Researcher: The starting design is an 80-residue minibinder against a twin-arginine translocation signal domain-containing protein from an Acidobacteriaceae bacterium.

Target: MNNSFVRYASMAQAPNRRGLLKGAAAVLGSSAALTALPECASAERREPGSIIGLWAGFVSAPGNPFPPFRVWDLWGPETWVSTGQSDLTYTALQSSLLGTWKQVGHCAYRAVARFWTYSASTVPSGFVSVEAIFTLSADGKKYQGVGPLQFFDANGNSLGPPVTTYDDGVRIA

Starting design: DEARRKAERKFEKEWKKQKKHFRKLFKQARKEAGGDKDKLRSSIRSLAAFYRFLLRHGHAYYLGPDAELSDEDLSVESLL

In silico complex, binder last:
Amino acid sequence: MNNSFVRYASMAQAPNRRGLLKGAAAVLGSSAALTALPECASAERREPGSIIGLWAGFVSAPGNPFPPFRVWDLWGPETWVSTGQSDLTYTALQSSLLGTWKQVGHCAYRAVARFWTYSASTVPSGFVSVEAIFTLSADGKKYQGVGPLQFFDANGNSLGPPVTTYDDGVRIA
Amino acid sequence: DEARRKAERKFEKEWKKQKKHFRKLFKQARKEAGGDKDKLRSSIRSLAAFYRFLLRHGHAYYLGPDAELSDEDLSVESLL
């Protein structure tokens, strides 16, 4: 049981993650860079990509964070809902993530979201604000995401600059 | 009980790797602050929040939702 979550994260990281993350981080780091939209299926007959659907994924920090957070991401026409590690472990360490998205390139999607955090089972501590860029693979069956998480206290005050996290997803449907 | 001890050892082994990663992040934050004490304090506070977030989730994953973390476990002082 314990190793299935870790093995899944390792399989999701098999692609060249550093190259993809560099591209996504560049888009997040500059508004001017957002005008240079990537083309992910320009030369090949790939299944047309859409982020809409259900995805199984892992969230990690730079390096080799432990343990990888297992998530299910549901992308609707304008919505992003993610259930995460707290649902898997039946803990009240965070709420589900709720957010919205828009397409910013052929294979690129900008998403914004929030979720509550807790320091103990019923003790709220604040929330996290997420802004991320998701890039679909050419065949539309995988994505990689990168984006800052910004931590806030319960009064809405920022705890400091954002920290970067990474998402790796595989389409379920 | 033996299963719990195995889980604790496994968590501690993996978390030791994560602590090394965070030492590097704190070191980088210090370099980027360039002597600006307010910038450093803010970066440390944010990284500590992230560290605790990961710690709580990882600890609960291996040891269950009711396993307790001490104040020492949650402190980042040894990583600064």
């Amino acid at each position: 049981m314990n190793n299935s979550f870790v093995r899944y994260a390792s399989m999701a990281q098999a692609p060249n993650r550093r190259g993809l993350l560099k591209g996504a981080a560049a888009v997040l780091g500059s508004s001017a860079a957002l005008t240079a939209l990537p083309e992910c299926a320009s030369a090949e007959r790939r299944e047309p990509g859409s982020i809409i659907g259900l995805w199984a994924g892992f969230v990690s920090a730079p390096g080799n964070p432990f343990p990888p957070f297992r998530v299910w991401d549901l992308w609707g026409p304008e919505t992003w809902v993610s259930t995460g590690q707290s649902d898997l472990t039946y803990t009240a360490l965070q709420s589900s993530l709720l957010g919205t998205w828009k397409q910013v390139g052929h294979c690129a999607y900008r998403a914004v979201a929030r979720f509550w955090t807790y320091s103990a089972s019923t003790v709220p501590s604040g929330f996290v604000s997420v802004e991320a860029i998701f890039t679909l693979s050419a065949d539309g069956k995988k994505y990689q995401g990168v984006g800052p998480l910004q931590f806030f206290d319960a009064n809405g005050n920022s705890l400091g600059p954002p920290v970067t996290t990474y998402d790796d997803g595989v389409r379920i449907a | 009980d033996e299963a719990r001890r195995k889980a604790e050892r496994k968590f501690e082994k993996e978390w030791k790797k994560q602590k090394k990663h965070f030492r590097k992040l704190f070191k980088q934050a210090r370099k980027e602050a360039g002597g600006d004490k307010d910038k450093l304090r803010s970066s440390i506070r944010s990284l500590a929040a992230f560290y605790r977030f990961l710690l709580r989730h990882g600890h609960a994953y291996y040891l269950g939702p009711d396993a307790e973390l001490s104040d020492e476990d949650l402190s980042v002082e040894s990583l600064l």

How does the binder sit?

Modeller: Its second helix supplies most of the interface. Binder A49, F50, F53 and L54 cover a hydrophobic patch that includes target F69, F115, F151 and V163, while binder R45, S46 and R56 hydrogen-bond to the surrounding target backbone. The first helix lies along the target loop from P62 to F66. All structures and outcomes here are computed predictions, with no binding measurements behind them.

Researcher: The first trial is F53→M. That binder ring touches target F69, Q94, F115, T117 and F151. What happens?

Modeller: The variant is predicted to bind far more weakly, and has no reliable placement on the target. A flexible methionine probably cannot fill this aromatic patch as a broad, rigid ring does.

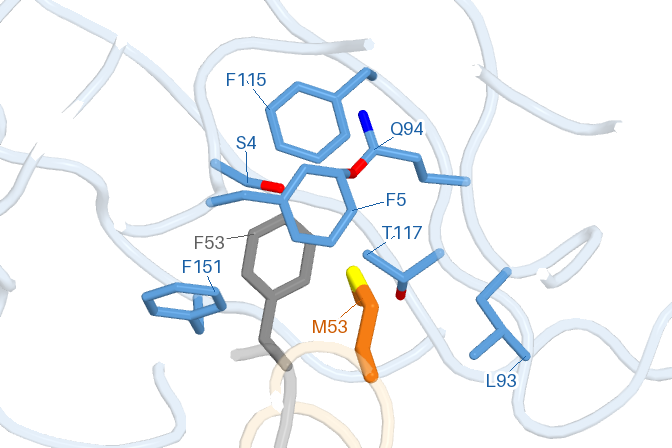
F53→M near target Q94, F115 and F151, with the old side chain gray, the new one orange and target residues blue. Each close-up shows one of several predicted models, with close polar atoms joined by dashes; the description keeps to bonds found in a majority of the models.

Researcher: What about S46→A/F53→H? Besides the same ring, this replaces a serine that lies against target G160 and P161 and hydrogen-bonds to the P161 backbone.

Modeller: The pair is expected to reduce affinity greatly, and no dependable bound arrangement emerges. Alanine lacks the hydroxyl, and histidine brings polar atoms into a hydrophobic patch. Either could be responsible.

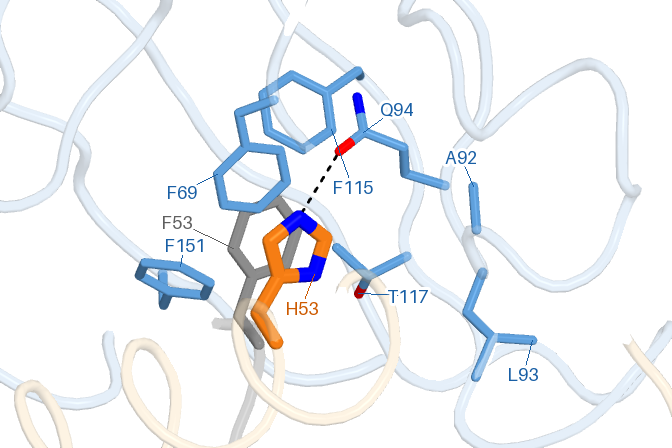
F53→H among target F69, Q94, F115 and F151.

Researcher: L25→Y changes a first-helix leucine that has no consistent contact with the target.

Modeller: This is expected to enhance affinity, and the variant becomes the parent sequence. The tyrosine reaches target V27 and hydrogen-bonds to the backbone of target P62, so its length and hydroxyl seem to put an idle position to use. Binder Q18 and H21 also engage target N64, although H21 stops resting on target P62 and binder P65 leaves target T91.

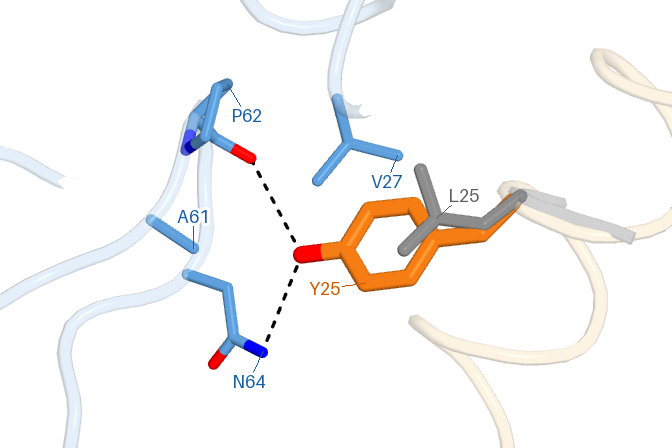
L25→Y beside target V27, P62 and N64.

Researcher: With Y25 in place, how does F50→V/R56→L fare? Binder F50 touches target A61, F151 and V163. Binder R56 meets target L93 and S119, bonding to the latter's backbone.

Modeller: It is predicted to destabilize the complex severely, leaving the binder's position uncertain. Valine offers less surface and suits helices poorly, while leucine cannot make arginine's hydrogen bond. Both may contribute.

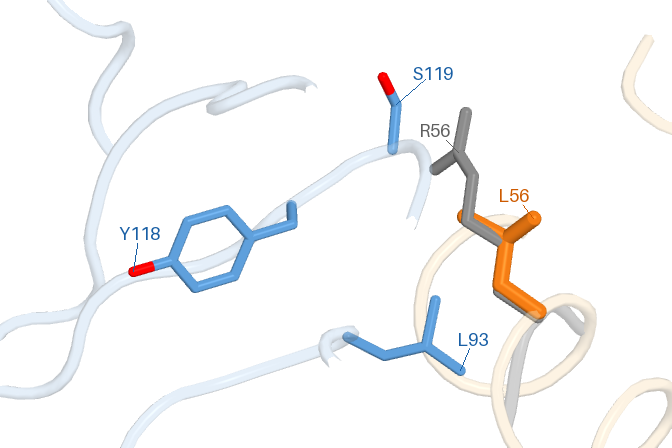
R56→L, laid onto the earlier design's pose, near target L93, Y118 and S119.

Researcher: R45→D/F50→I changes that phenylalanine again, along with an arginine that touches target L159 and bonds to its backbone.

Modeller: Much weaker binding is predicted, again without a trustworthy placement. Aspartate is short and cannot donate that hydrogen bond, and branched isoleucine may fit poorly where the ring lay. The trial cannot separate these effects.

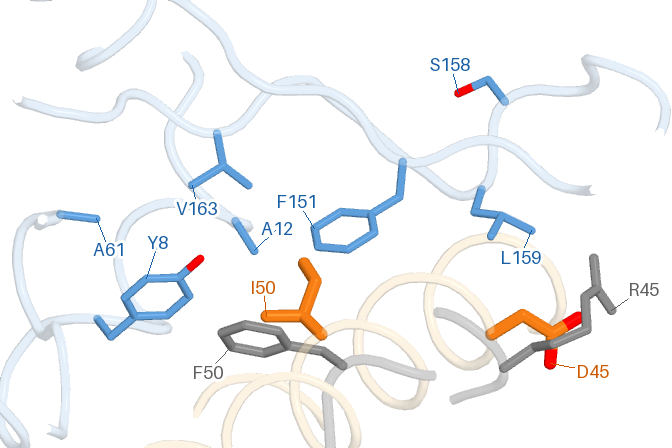
R45→D/F50→I with target A61, F151, L159 and V163.

Researcher: And Y61→M? This second-helix tyrosine rests against target L88 and T89.

Modeller: Affinity is expected to be sharply reduced. The methionine touches target Q85 instead, and the binder shifts, bringing its S43 against target P161. The ring may help set how this end of the helix sits.

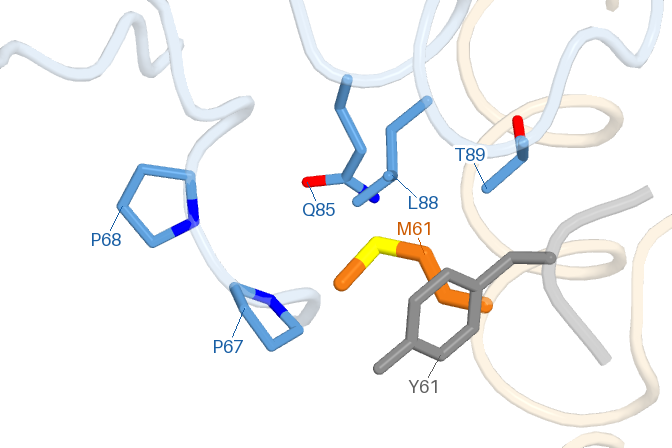
Y61→M near target Q85, L88 and T89.

Researcher: E14→D/Q18→L is on the first helix. Binder E14 only grazes target P67, and binder Q18 hydrogen-bonds to target N64.

Modeller: This variant is predicted to bind more tightly, so both substitutions join Y25 in the parent sequence. Both new side chains lie against target P65 and F66, and binder F11 and K17 gain contacts along that stretch. Binder H21 trades target N64 for a bond to the target G63 backbone, while binder H57 leaves target L93. Leucine plausibly suits the loop's nonpolar rings, and the shorter aspartate may let the helix settle closer, but neither can be credited alone.

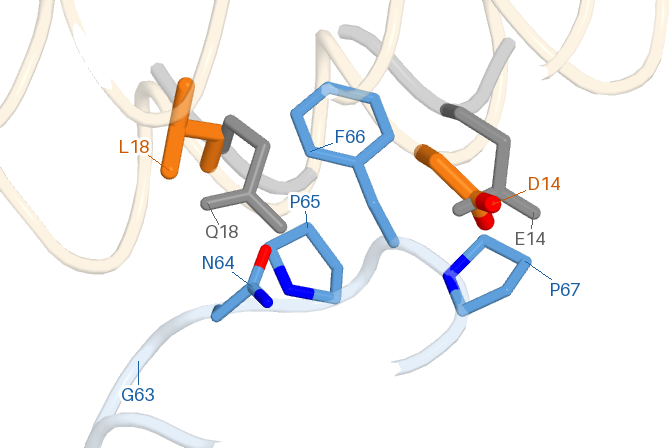
E14→D/Q18→L along target N64, P65, F66 and P67.

Researcher: In this parent sequence, binder Y61 touches target P67. What does Y61→M do here?

Modeller: It is again predicted to destabilize the complex strongly. Methionine keeps target P67 and adds Q85, and binder R56 gains a bond to the target Y118 backbone, but binder H21 and Y25 lose their bonds to target G63. Seeing distant changes in both backgrounds suggests that the tyrosine helps orient the whole binder.

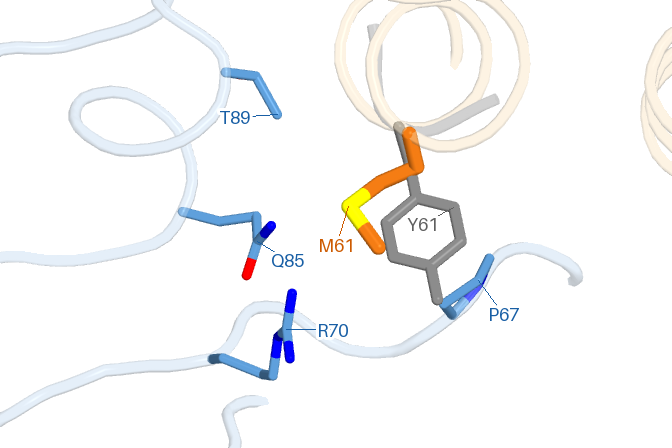
Y61→M with target P67 and Q85.

Researcher: Consider H21→N/F53→M. Binder H21 touches target G63 and bonds to its backbone, and binder F53 now contacts target F69, Q94, F115 and F151.

Modeller: Together they are expected to reduce affinity. Asparagine preserves the histidine's contacts, whereas methionine holds only target F115 and F151, and binder Y25 loses target G63. Thinner packing in the aromatic patch is a plausible cause.

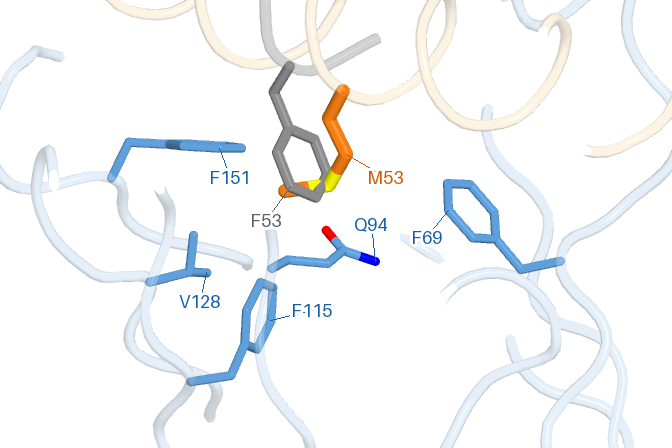
F53→M amid target F69, Q94, F115 and F151.

Researcher: And F53→M alone, starting from those same contacts?

Modeller: That design is predicted to bind far more weakly than the parent sequence. Methionine reaches target F69, F115 and F151 but not Q94. Binder S43 gains target P161, and binder Y25 no longer rests on target G63. Touching the same aromatic residues apparently does not replace a ring. H21→N may have softened the loss in the previous trial, though the contacts do not show how.

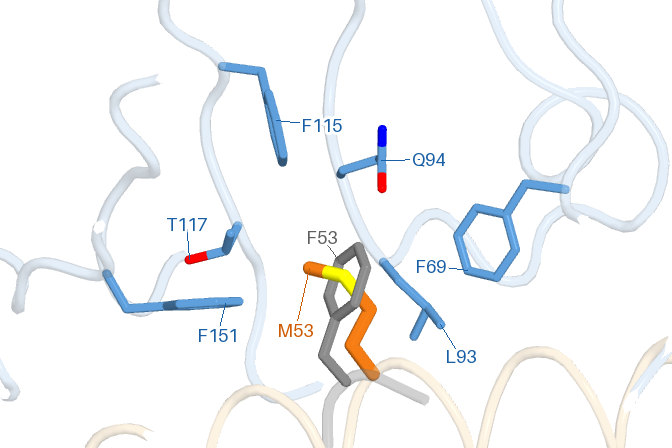
F53→M alone, surrounded by target F69, Q94, F115 and F151.

Researcher: In L54→M/Y62→F, the old leucine contacts target N64 and F69, and the old tyrosine contacts target F66 and P67.

Modeller: The pair is predicted to destabilize the complex. Phenylalanine retains the tyrosine's partners, but methionine loses target F69. New contacts from binder Y25 to target G23 and binder L47 to target V27 apparently do not compensate. This trial alone cannot assign the cause.

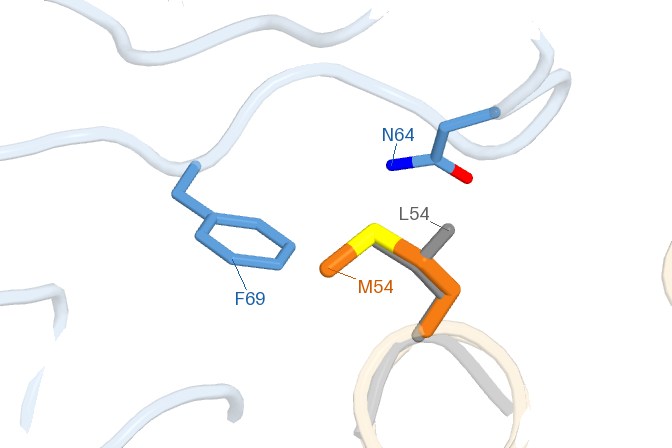
L54→M beside target N64 and F69.

Researcher: What of D14→Y/P65→Y? Binder D14 lies against target P65 and F66. The binder's own P65, in a loop, has no lasting target contact.

Modeller: A large reduction in affinity is expected. Binder Y14 adds target P67, and binder Y65 and A60 reach target Y90, but the binder moves. Its R56 gains a bond to the target Y118 backbone while its R45 loses the one to target L159. The bulkier side chains may win local contacts at the expense of the overall fit.

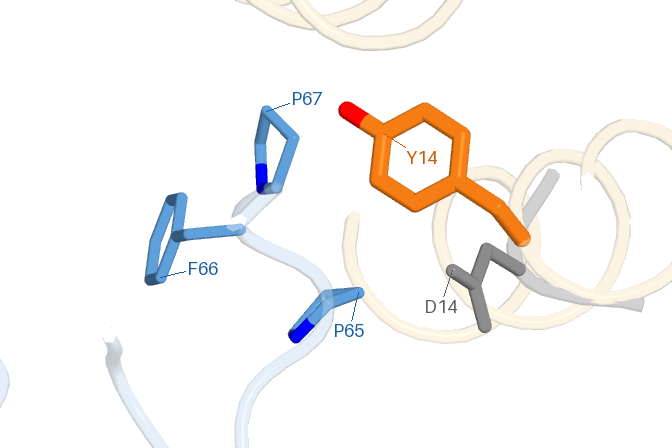
D14→Y near target P65, F66 and P67, with the old binder laid onto the new pose.

Researcher: S42→I replaces a second-helix serine that just brushes target L159, G160 and P161.

Modeller: Weaker binding is predicted. Isoleucine makes the same glancing contact, while the binder shifts, its S46 no longer resting on target P161 nor its A49 on target F151. A bulky, branched side chain may be hard to accommodate at this edge.

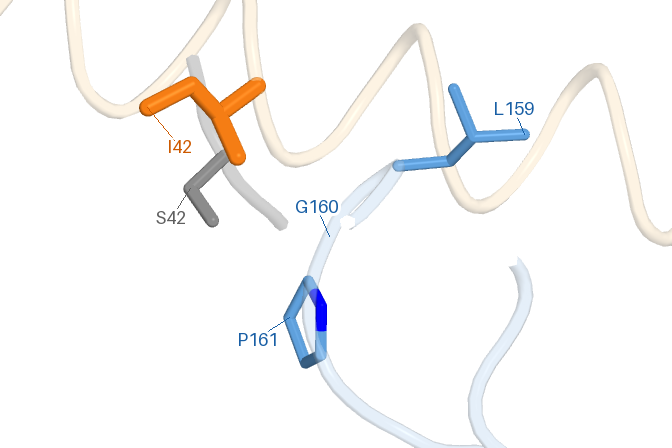
S42→I alongside target L159, G160 and P161.

Researcher: How about F50→L/H57→Q? Binder F50 covers target A61, F151 and V163, and binder H57 touches target F69.

Modeller: Predicted affinity is about the same, so the parent sequence stays. Leucine keeps target F151 and V163. Glutamine keeps target F69, adds L93 and hydrogen-bonds to Q94. Binder P65 regains target T91, while binder L54 loses target F69. Leucine may suit this helix better than valine or isoleucine, or glutamine may offset a loss, since position 50 has only changed alongside other substitutions.

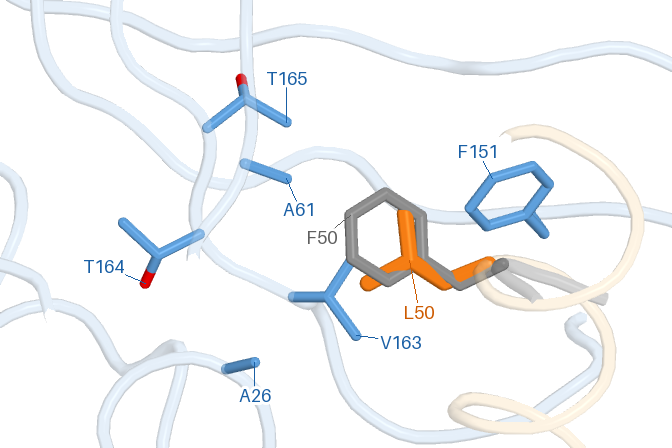
F50→L near target A61, F151 and V163.

Researcher: What does Y62→F do by itself, where the tyrosine meets target F66 and P67?

Modeller: It is expected to leave affinity essentially unchanged and is not carried forward. The ring retains only target P67, and the hydroxyl looks dispensable. That points to L54→M, alone or in combination, as the likely liability in the earlier pair.

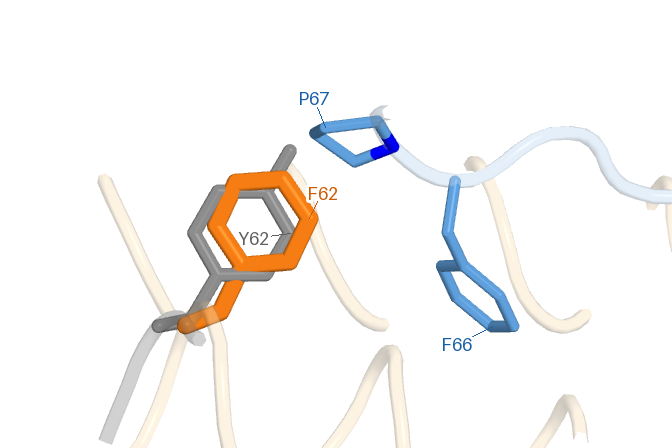
Y62→F beside target F66 and P67.

Researcher: And Y62→L, which removes the ring from those same target neighbours?

Modeller: The complex is predicted to be about as stable, and the parent sequence keeps its tyrosine. Leucine touches both target F66 and P67, suggesting that nonpolar surface is enough here.

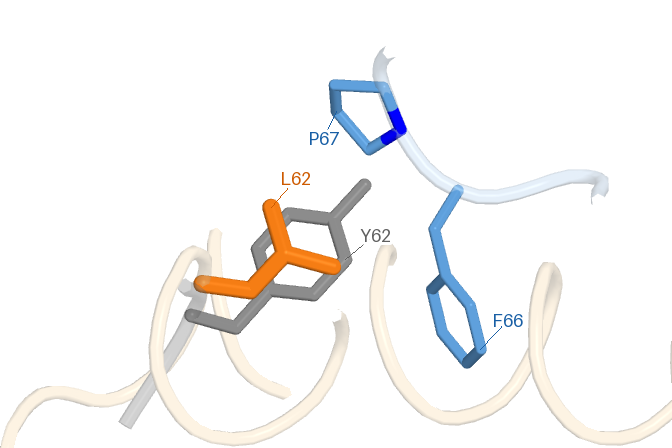
Y62→L next to target F66 and P67.

Researcher: W15→L/L18→Y changes a tryptophan that skims target F66 and a leucine that sits against target P65 and F66.

Modeller: This variant is predicted to bind more weakly. Binder L15 still only skims target F66, while binder Y18 keeps the old contacts and adds target N64. Binder L55 and H57 gain target F66 and L93 respectively, but binder Y25 loses target G63 and binder L54 loses target N64. The tyrosine may crowd the loop, or the tryptophan may support the binder's fold.

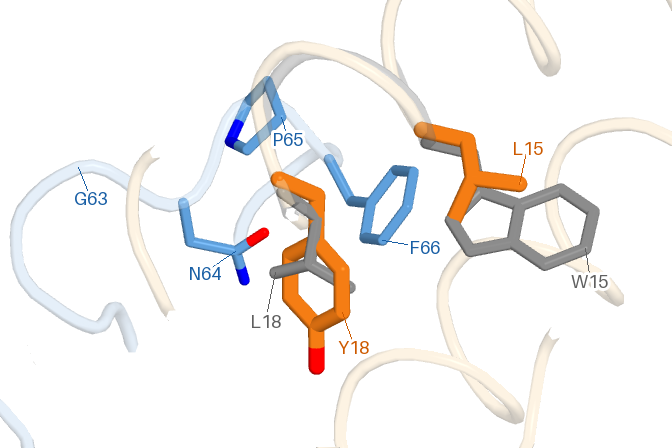
W15→L/L18→Y along target G63, N64, P65 and F66.

Researcher: K17→M replaces a lysine that leans on target P65. What follows?

Modeller: No appreciable change in affinity is expected, and the substitution is not kept. Methionine makes the same contact, binder L55 gains target F66, and binder R56 bonds to the target Y118 backbone. Lysine's hydrocarbon stem probably matters more here than its charge.

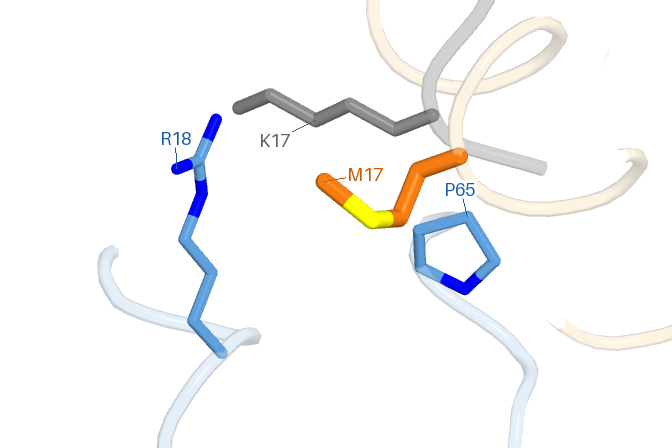
K17→M with target R18 and P65.

Researcher: Which design comes out best overall?

Modeller: The one carrying E14→D/Q18→L/L25→Y. It is predicted to bind far more tightly than the starting design, with a confidently modelled interface.

Final design: DEARRKAERKFEKDWKKLKKHFRKYFKQARKEAGGDKDKLRSSIRSLAAFYRFLLRHGHAYYLGPDAELSDEDLSVESLL

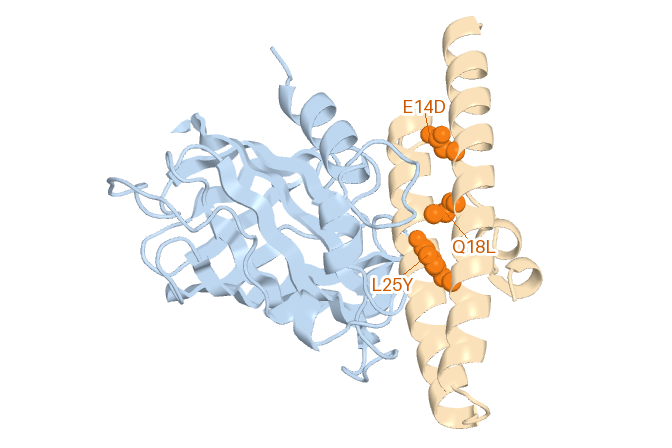
The whole final complex, with the target pale blue, the binder pale orange and the side chains of E14→D/Q18→L/L25→Y as orange spheres.

Researcher: So what does this target want from a binder?

Modeller: The predictions favor a helix with a hydrophobic face over target F69, F115, F151 and V163. On the binder, that means phenylalanine at 53, probably leucine at 54, and phenylalanine at 50, where leucine is tolerated alongside Q57. Around this core they favor tyrosine at 61, a small serine at 42, and R45, S46 and R56 bonding to target backbone, though those bonds are not tested individually.

The predicted gains come from the first helix engaging the target loop from P62 to F66. Binder Y25 offers a hydroxyl to its backbone, and binder D14 and L18 together fit against target P65 and F66. Binder position 62 accepts phenylalanine or leucine, and 17 accepts methionine.

The predictions disfavor methionine at binder 53 or 61 and isoleucine at 42, as well as the combinations that put histidine at 53, valine or isoleucine at 50, or tyrosine at 14, 18 or 65. Added contacts seem to help only when the rest of the interface stays seated.